Q: The target is an anti-sigma factor antagonist from Couchioplanes caeruleus: MTDTEPWAGPSAPPPPASVTVVGTTDALTIAVAGELDAANRVAVHDALHDAIAARSPRHVVIDLAGLSFCDTAGIRVLAGILRQLTVDGTTCHVRKPQPHVARLLRLIPTDAVVVP

The starting binder is an antibody Fv, numbered sequentially along each chain: VH: EVQLQESGPSLVKPSQTLSLTCSVTGDSITSGAWSWIRKFPGNKLEYMGYIIFGDDTEYHPSLKSRISITRDTSKNQHYLQLSSVTTEDTATYYCANLAKNYWGEGTLVTVSA VL: DIVLTQSPATLSVTPGDSVSLSCRASQSVSYRLHWYQQKSHESPRLLIKYASQSASGIPSRFSGSGSGTDFTLSINSVETEDFGMYFCQQSLYFPYTFGGGTKLEIK

Predicted complex (target, then binder):
């Protein structure tokens, strides 16, 4: 008789977040995928910051279609990046946030356009 | 044409609060980053801090205990307050939006007994 | 704080000369280095943004190059209106910082 494992941690940890540059021609497009939380917030922040800094873009698109989880630590990463873009005068839109991420994004004071 | 104009006292006594107003015409302060920059005698420039949407601010660490940047969007103005000034705060003060290349004319503030 | 060291402190030149002004950062600022001109009793004027991009309305004799820690502003065929102070400014890490300036003066 097969028993369910009673030891229970989660059956798999959430996948780590990833930051991928997916377009650079006229605007910098950066995809953030996976789960963004306190455990990876510094790495994700640094990857976003470095991608933007390396290219000096006039436009940034942050694609969140693959971001399945974001908590308050994660939203603070996004807020910091959006703040930097405002200070730089770089226009930004954030596209395809899942509904729970979109609700968190509404708490960020930002000029960025959010496209569902 | 966008214009930024600083106004406030040109002479402030030590230990007092320096208060400056930046009046902006030709563009709205509701978006972007609106900042204060000062130039000391000897041509040293210091970025003091900024205010953005939602009244969120960032301040130079050496000034955090004494600085406040605020705004009134209905008047299209933003403000600098620097408390407990000393003679080392004597400088020309500029309001600015660096991303849009907006600079005020600058106002000399002297801190003297 | 990121220190920007400008050299030389003073350049004395004749109109028509070509010059290079140096800005060195204490750590990498990537391409987030900007150049300003400031004449006596005027506000700073942006010349070059993001190391090498000309600001709107800036004469083509001004150009910028570099990345990381080592940056150059070049002025081809200096004109009499170009004399004044030149500052570099970094915008990667807060607090944003300015260099100490280079004075361009007539020989």
């Amino acid at each position: 008789m097969t028993d369910t494992e009673p030891w229970a941690g989660p059956s798999a940890p959430p996948p780590p977040a990833s930051v991928t540059v997916v377009g650079t021609t006229d605007a910098l497009t950066i995809a953030v995928a996976g789960e963004l939380d306190a455990a990876n917030r510094v790495a994700v922040h640094d990857a976003l910051h470095d991608a933007i800094a390396a290219r000096s873009p006039r436009h940034v698109v942050i694609d969140l279609a693959g971001l399945s989880f974001c908590d308050t630590a994660g939203i603070r990463v996004l807020a910091g990046i959006l703040r930097q873009l405002t200070v730089d005068g770089t226009t930004c839109h954030v596209r395809k946030p899942q509904p729970h991420v979109a609700r968190l994004l509404r708490l960020i004071p930002t000029d960025a356009v959010v496209v569902p | 044409e966008v214009q930024l104009q600083e106004s406030g006292p040109s002479l402030v006594k030590p230990s007092q609060t320096l208060s400056l107003t930046c009046s902006v015409t030709g563009d709205s302060i509701t978006s972007g980053a609106w900042s204060w920059i000062r130039k000391f005698p000897g041509n040293k420039l210091e970025y003091m801090g900024y205010i953005i949407f939602g009244d969120d601010t960032e301040y130079h660490p050496s000034l955090k205990s004494r600085i406040s940047i605020t705004r009134d969007t209905s008047k299209n103005q933003h403000y600098l307050q620097l408390s407990s000034v000393t003679t080392e705060d004597t400088a020309t003060y500029y309001c600015a939006n660096l991303a849009k290349n907006y600079w005020g004319e600058g106002t000399l503030v002297t801190v003297s007994a | 704080d990121i220190v920007l060291t400008q050299s030389p402190a003073t350049l004395s030149v004749t109109p028509g000369d070509s010059v290079s002004l140096s800005c060195r950062a204490s750590q990498s600022v990537s391409y987030r280095l900007h150049w300003y001109q400031q004449k006596s009793h005027e506000s700073p004027r942006l010349l070059i943004k993001y190391a090498s991009q000309s600001a709107s309305g800036i004469p083509s004799r001004f150009s910028g190059s570099g990345s990381g820690t080592d940056f150059t502003l070049s002025i081809n065929s200096v004109e009499t209106e170009d004399f004044g102070m030149y500052f570099c400014q970094q915008s990667l890490y807060f607090p944003y910082t300015f260099g100490g300036g280079t004075k361009l003066e007539i020989k």

Where does it sit?

A: The heavy chain faces the helix carrying target Arg83 to Asp88 and the loop from Pro109 to Asp111. The light chain spans that helix and the stretch from target His49 to Ser56. All structures and effects on binding here are computed by a prediction model, not measured.

Q: Heavy Gly54 in CDR-H2 grazes target Pro109. Would the binder bind better or worse after Gly54 to Leu?

A: Worse, the model predicts. It finds no reliable pose, so the contacts cannot say why. The starting design stays.

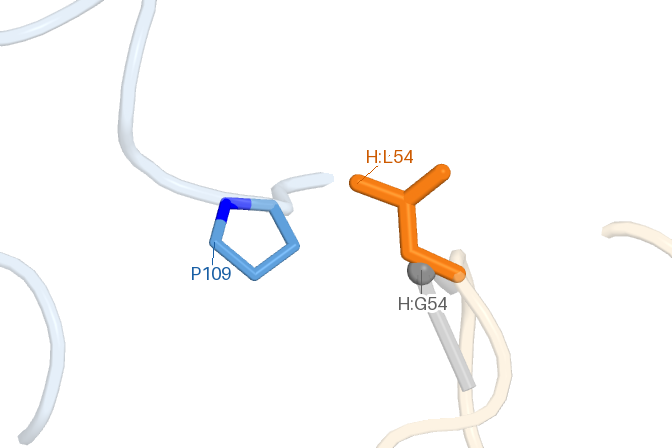
Heavy Gly54 to Leu beside target Pro109, with the old side chain gray, the new one orange and target residues blue. Only one of the repeated predictions is pictured each time, with dashes for its possible hydrogen bonds; the text follows the consensus of the predictions, so the two can differ.

Q: Heavy Tyr50 in CDR-H2 hydrogen-bonds to target Arg83 and packs against it and Val87, while light Tyr50 in CDR-L2 rests on target Ser56. If I introduce heavy Tyr50 to Asp, heavy Gly54 to Lys and light Tyr50 to Ala, does binding go down?

A: No, predicted binding rises greatly, and all three substitutions carry forward. Heavy Asp50 forms a salt bridge with target Arg83, heavy Lys54 packs on Pro109, and light Ala50 only brushes Ser56. Heavy Asp56 gains a backbone hydrogen bond to Arg83, while heavy Thr57 loses its own and heavy Gly32 loses one to target Asp111. Pairing the positive arginine with another carboxylate plausibly helps, though no substitution is isolated.

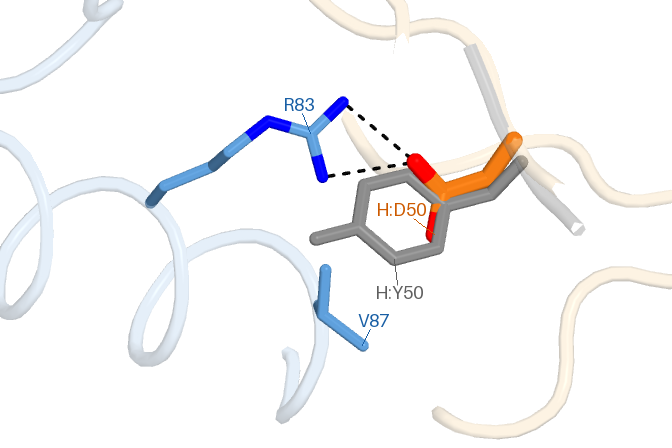
Heavy Tyr50 to Asp, with target Arg83 and Val87.

Q: Light Arg32 in CDR-L1 packs on target Ala53 and forms a salt bridge with Asp88. In CDR-L3, light Ser91 has a backbone hydrogen bond to target Gln84, and light Tyr96 packs on Val87. Evaluate the effect on affinity of Arg32 to Lys, Ser91 to Arg and Tyr96 to Pro.

A: Predicted affinity decreases against the best design so far. Lys32 keeps the salt bridge but not the packing, Arg91 only skims target Gln84 and Asp88, and Pro96 makes no lasting contact. Heavy Gly32 regains its bond, but heavy Ile52 leaves target Thr86 and heavy Glu58 loses its salt bridge to Arg83. These scattered losses may outweigh the retained charge.

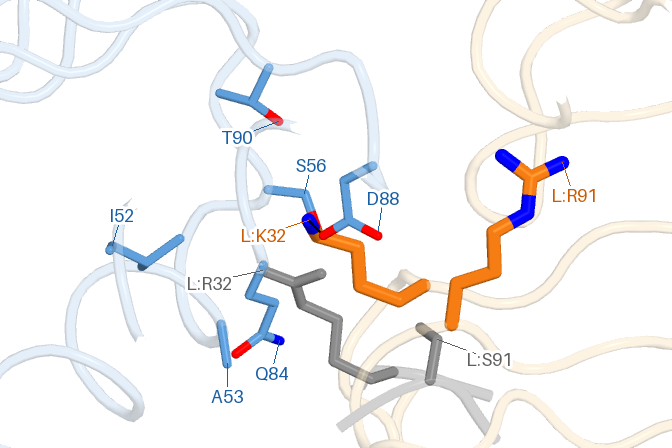
Light Arg32 to Lys and Ser91 to Arg, with target Ala53, Gln84 and Asp88.

Q: Light Ser30 in CDR-L1 lies loosely against target Ala53 and Ala54. Summarise the binding consequence of Ser30 to Asn with light Tyr96 to Asn, at the Val87 contact.

A: Essentially unaltered binding is predicted, and neither is kept. Asn30 packs on target Ala53 and light Arg32 hydrogen-bonds to the backbone of target Ile52, but Asn96 hardly reaches Val87. The gains and the loss may cancel.

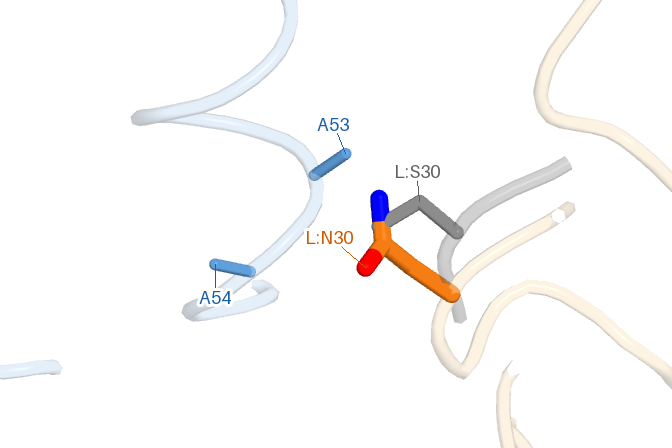
Light Ser30 to Asn, with target Ala53 and Ala54.

Q: Light Leu92 in CDR-L3 packs on target His49 and has a backbone hydrogen bond to Gln84. Is binding better or worse after Leu92 to Tyr with light Ser30 to Ile?

A: Better, by prediction, and both join the best design so far. Ile30 packs on target Asp50, Ala53 and Ala54. Tyr92 packs on target His49 and Ala53, with a backbone hydrogen bond to His49 and another hydrogen bond to Asp50. Larger side chains probably cover this alanine-rich helix face more fully, with the tyrosine also suiting its polar edge.

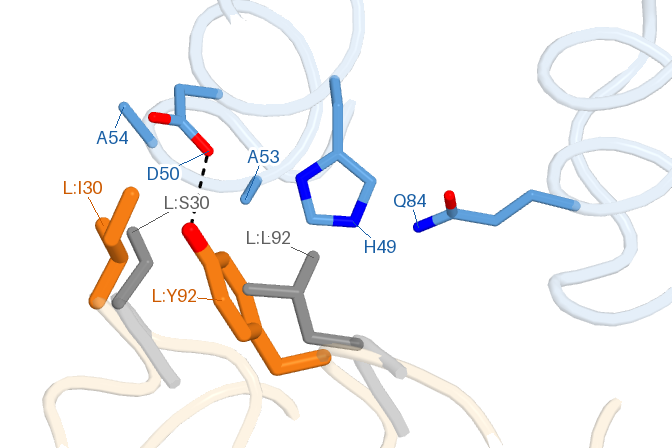
Light Leu92 to Tyr and Ser30 to Ile, with target His49, Asp50, Ala53 and Ala54.

Q: In CDR-H2, heavy Phe53 packs on target Pro109 and Thr110, and heavy Asp56 bonds to Arg83 and leans on Pro109. If I introduce Phe53 to Val, Asp56 to Phe and light Ile30 to Lys, does binding go down?

A: Yes, it is predicted to drop. Val53 keeps the same partners, but Phe56 retains only Pro109, giving up the salt bridge and backbone bond to Arg83. Lys30 pairs with target Asp50 and still touches Ala53 but leaves Ala54, and light Tyr92 comes off His49. The losses at Arg83 and His49 are plausible causes.

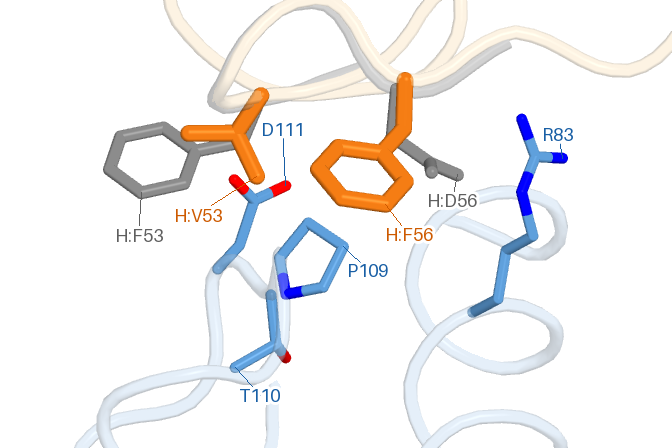
Heavy Phe53 to Val and Asp56 to Phe, with target Arg83, Pro109 and Thr110.

Q: In CDR-H1, heavy Ser31 grazes target Asp111, and heavy Gly32 grazes Thr86 and Asp111. Evaluate the effect on affinity of Ser31 to Ala with Gly32 to Arg.

A: Predicted affinity decreases sharply, with no dependable pose. Arginine could in principle pair with Asp111, but this spot may lack room for it.

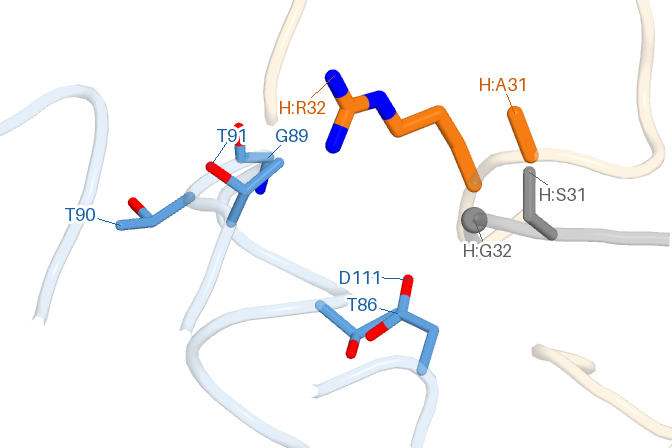
Heavy Gly32 to Arg and Ser31 to Ala, with target Thr86 and Asp111.

Q: Light Arg32 pairs with target Asp88, and light Tyr92 holds target His49, Asp50 and Ala53. Summarise the binding consequence of Arg32 to Leu with Tyr92 to Trp.

A: Greatly reduced binding is predicted, and the model cannot place the binder with confidence. Leucine cannot form the salt bridge and tryptophan lacks tyrosine's hydroxyl, so either could be responsible.

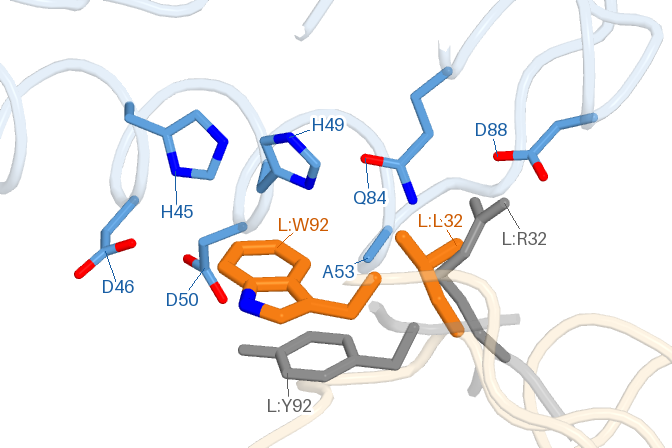
Light Tyr92 to Trp and Arg32 to Leu, with target His49, Asp50, Ala53 and Asp88.

Q: Heavy Ile52 in CDR-H2 packs on target Arg83 and Thr86, while heavy Gly32 and light Ala50 make only glancing contacts. Is binding better or worse after Ile52 to Leu, Gly32 to Glu and Ala50 to Ser?

A: Much worse, the model predicts, with no settled pose. Glutamate would put a negative charge near target Asp111, and leucine branches differently from isoleucine, but the cause is unresolved.

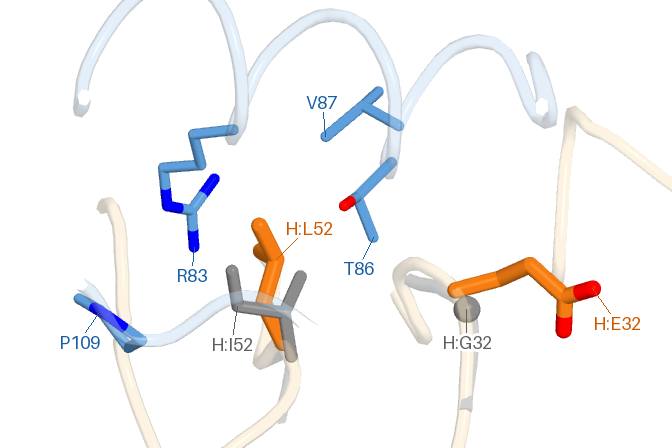
Heavy Ile52 to Leu and Gly32 to Glu, laid onto the earlier design's pose, with target Arg83, Thr86 and Val87.

Q: Heavy Thr57 in CDR-H2 just reaches target Arg83. If I introduce Thr57 to Ser with heavy Ile52 to Tyr and light Arg32 to Leu, does binding go down?

A: Yes, predicted binding drops steeply, and the pose is uncertain. A ring may crowd the space by target Arg83 and Thr86, and the charge partner of Asp88 is again missing.

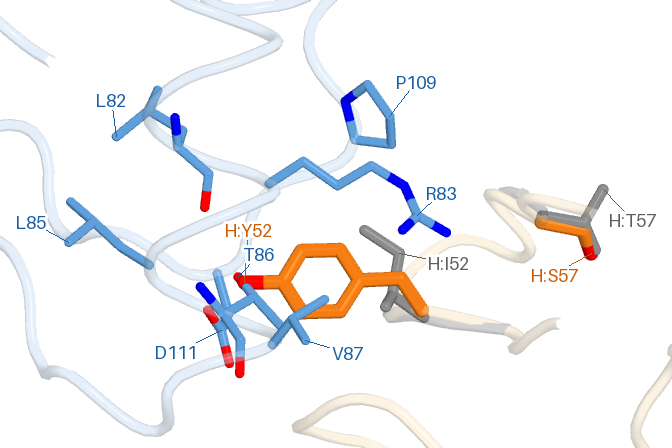
Heavy Ile52 to Tyr and Thr57 to Ser, laid onto the earlier design's pose, with target Arg83, Thr86 and Pro109.

Q: Evaluate the effect on affinity of heavy Phe53 to Val alone, where the ring meets target Pro109 and Thr110.

A: Predicted affinity increases, and Val53 enters the best design so far. It keeps both contacts, heavy Ile52 now reaches Pro109, and heavy Gly32 recovers its backbone hydrogen bond to target Asp111. The smaller hydrophobic side chain probably lets the loops settle closer. This suggests that the other substitutions caused the drop in round six.

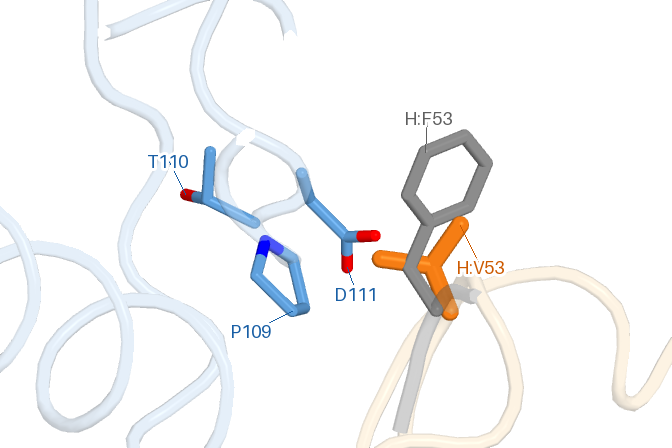
Heavy Phe53 to Val, with target Pro109, Thr110 and Asp111.

Q: Heavy Glu58 in CDR-H2 forms a salt bridge with target Arg83. Summarise the binding consequence of Glu58 to Tyr with heavy Gly32 to Ala and Val53 to Thr, at those loop contacts.

A: Strongly reduced binding is predicted. Ala32 loses the Asp111 bond, Thr53 only brushes Pro109, and Tyr58 only brushes Arg83. Heavy Ile52 and Lys54 also leave Pro109, and heavy Ala99 leaves target Asp88. New light-chain contacts with target Gln84 apparently cannot offset this loosening.

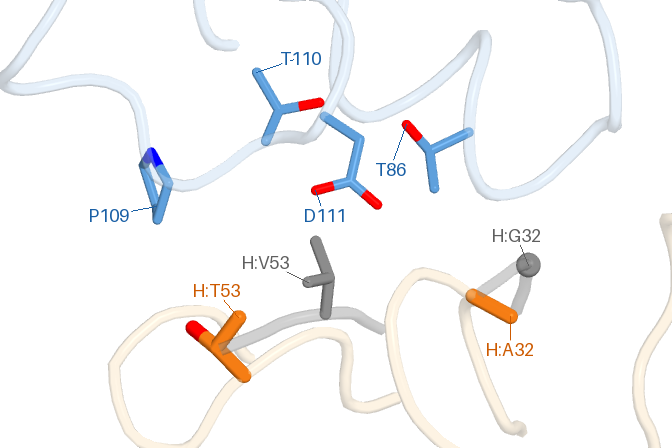
Heavy Val53 to Thr and Gly32 to Ala, with target Pro109, Thr110 and Asp111.

Q: Heavy Ala33 in CDR-H1 packs on target Val87. Is binding better or worse after Ala33 to Tyr?

A: Far worse in the prediction, with no trustworthy pose. This substitution stands alone, and the likely reason is that a ring cannot fit where a methyl group meets the valine.

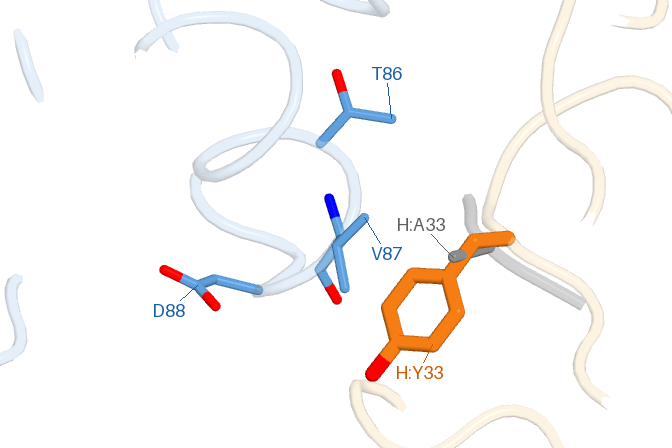
Heavy Ala33 to Tyr, laid onto the earlier design's pose, with target Thr86, Val87 and Asp88.

Q: If I introduce heavy Ala33 to Ile, Ile52 to Glu and Glu58 to Asp, all at contacts around target Arg83 and Val87, does binding go down?

A: Yes, predicted binding falls a long way, and no pose is convincing. Ile33 may crowd Val87, Glu52 puts charge at a packing position, and the shorter Asp58 may not reach Arg83.

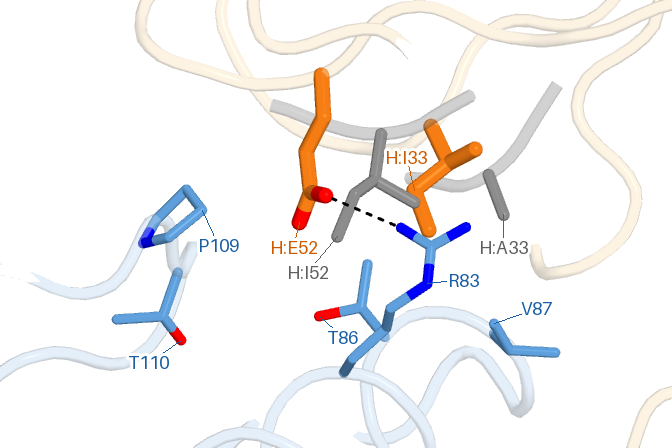
Heavy Ile52 to Glu and Ala33 to Ile, with target Arg83, Thr86, Val87 and Pro109.

Q: Heavy Ala99 in CDR-H3 packs on target Asp88, and light Gln53 in CDR-L2 skims target Arg55 and Ser56. Evaluate the effect on affinity of Ala99 to His and Gln53 to Thr with heavy Ile52 to Phe.

A: Predicted affinity decreases greatly, again without a secure pose. The new rings may be too bulky, though their effects cannot be separated.

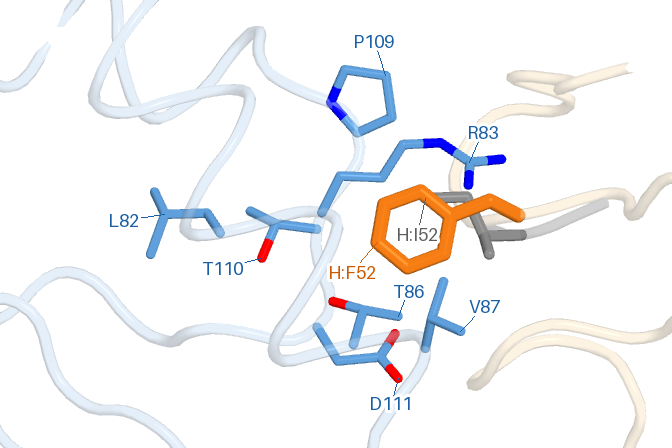
Heavy Ile52 to Phe, laid onto the earlier design's pose, with target Arg83, Thr86 and Pro109.

Q: Which design comes out best?

A: The one from round eleven, with heavy Asp50, Val53 and Lys54 and light Ile30, Ala50 and Tyr92. Its interface is modelled with confidence, and it is predicted to bind far better than the start: VH: EVQLQESGPSLVKPSQTLSLTCSVTGDSITSGAWSWIRKFPGNKLEYMGDIIVKDDTEYHPSLKSRISITRDTSKNQHYLQLSSVTTEDTATYYCANLAKNYWGEGTLVTVSA VL: DIVLTQSPATLSVTPGDSVSLSCRASQSVIYRLHWYQQKSHESPRLLIKAASQSASGIPSRFSGSGSGTDFTLSINSVETEDFGMYFCQQSYYFPYTFGGGTKLEIK

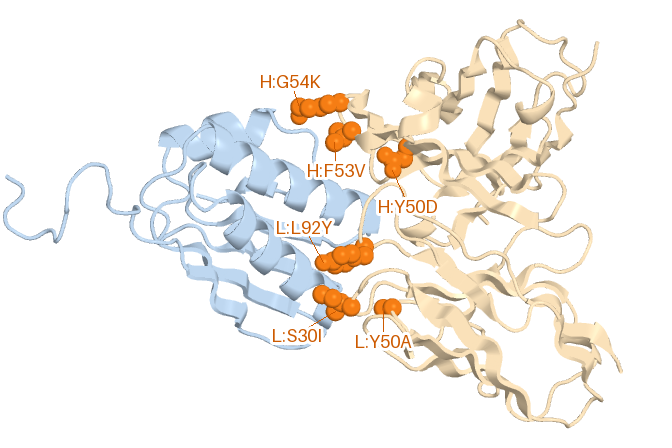
The final complex, with the target pale blue, the binder pale orange and side chains that differ from the start as orange spheres.

Q: What does this target want from a binder?

A: The predictions favor carboxylates at heavy 50, 56 and 58 around target Arg83, and arginine at light 32 opposite target Asp88. They favor compact hydrophobic residues, heavy Ile52 and Val53, near target Pro109, with heavy Lys54 alongside. Light Ile30 and Tyr92 suit the helix face from target His49 to Ala54, and light Tyr96 covers Val87.

They also favor keeping heavy Gly32, Ala33 and Ala99 small. Avoid bulk there, replacing heavy Ile52, or removing the salt bridges. The evidence is most direct at heavy 33 and 53, since most other substitutions come in groups.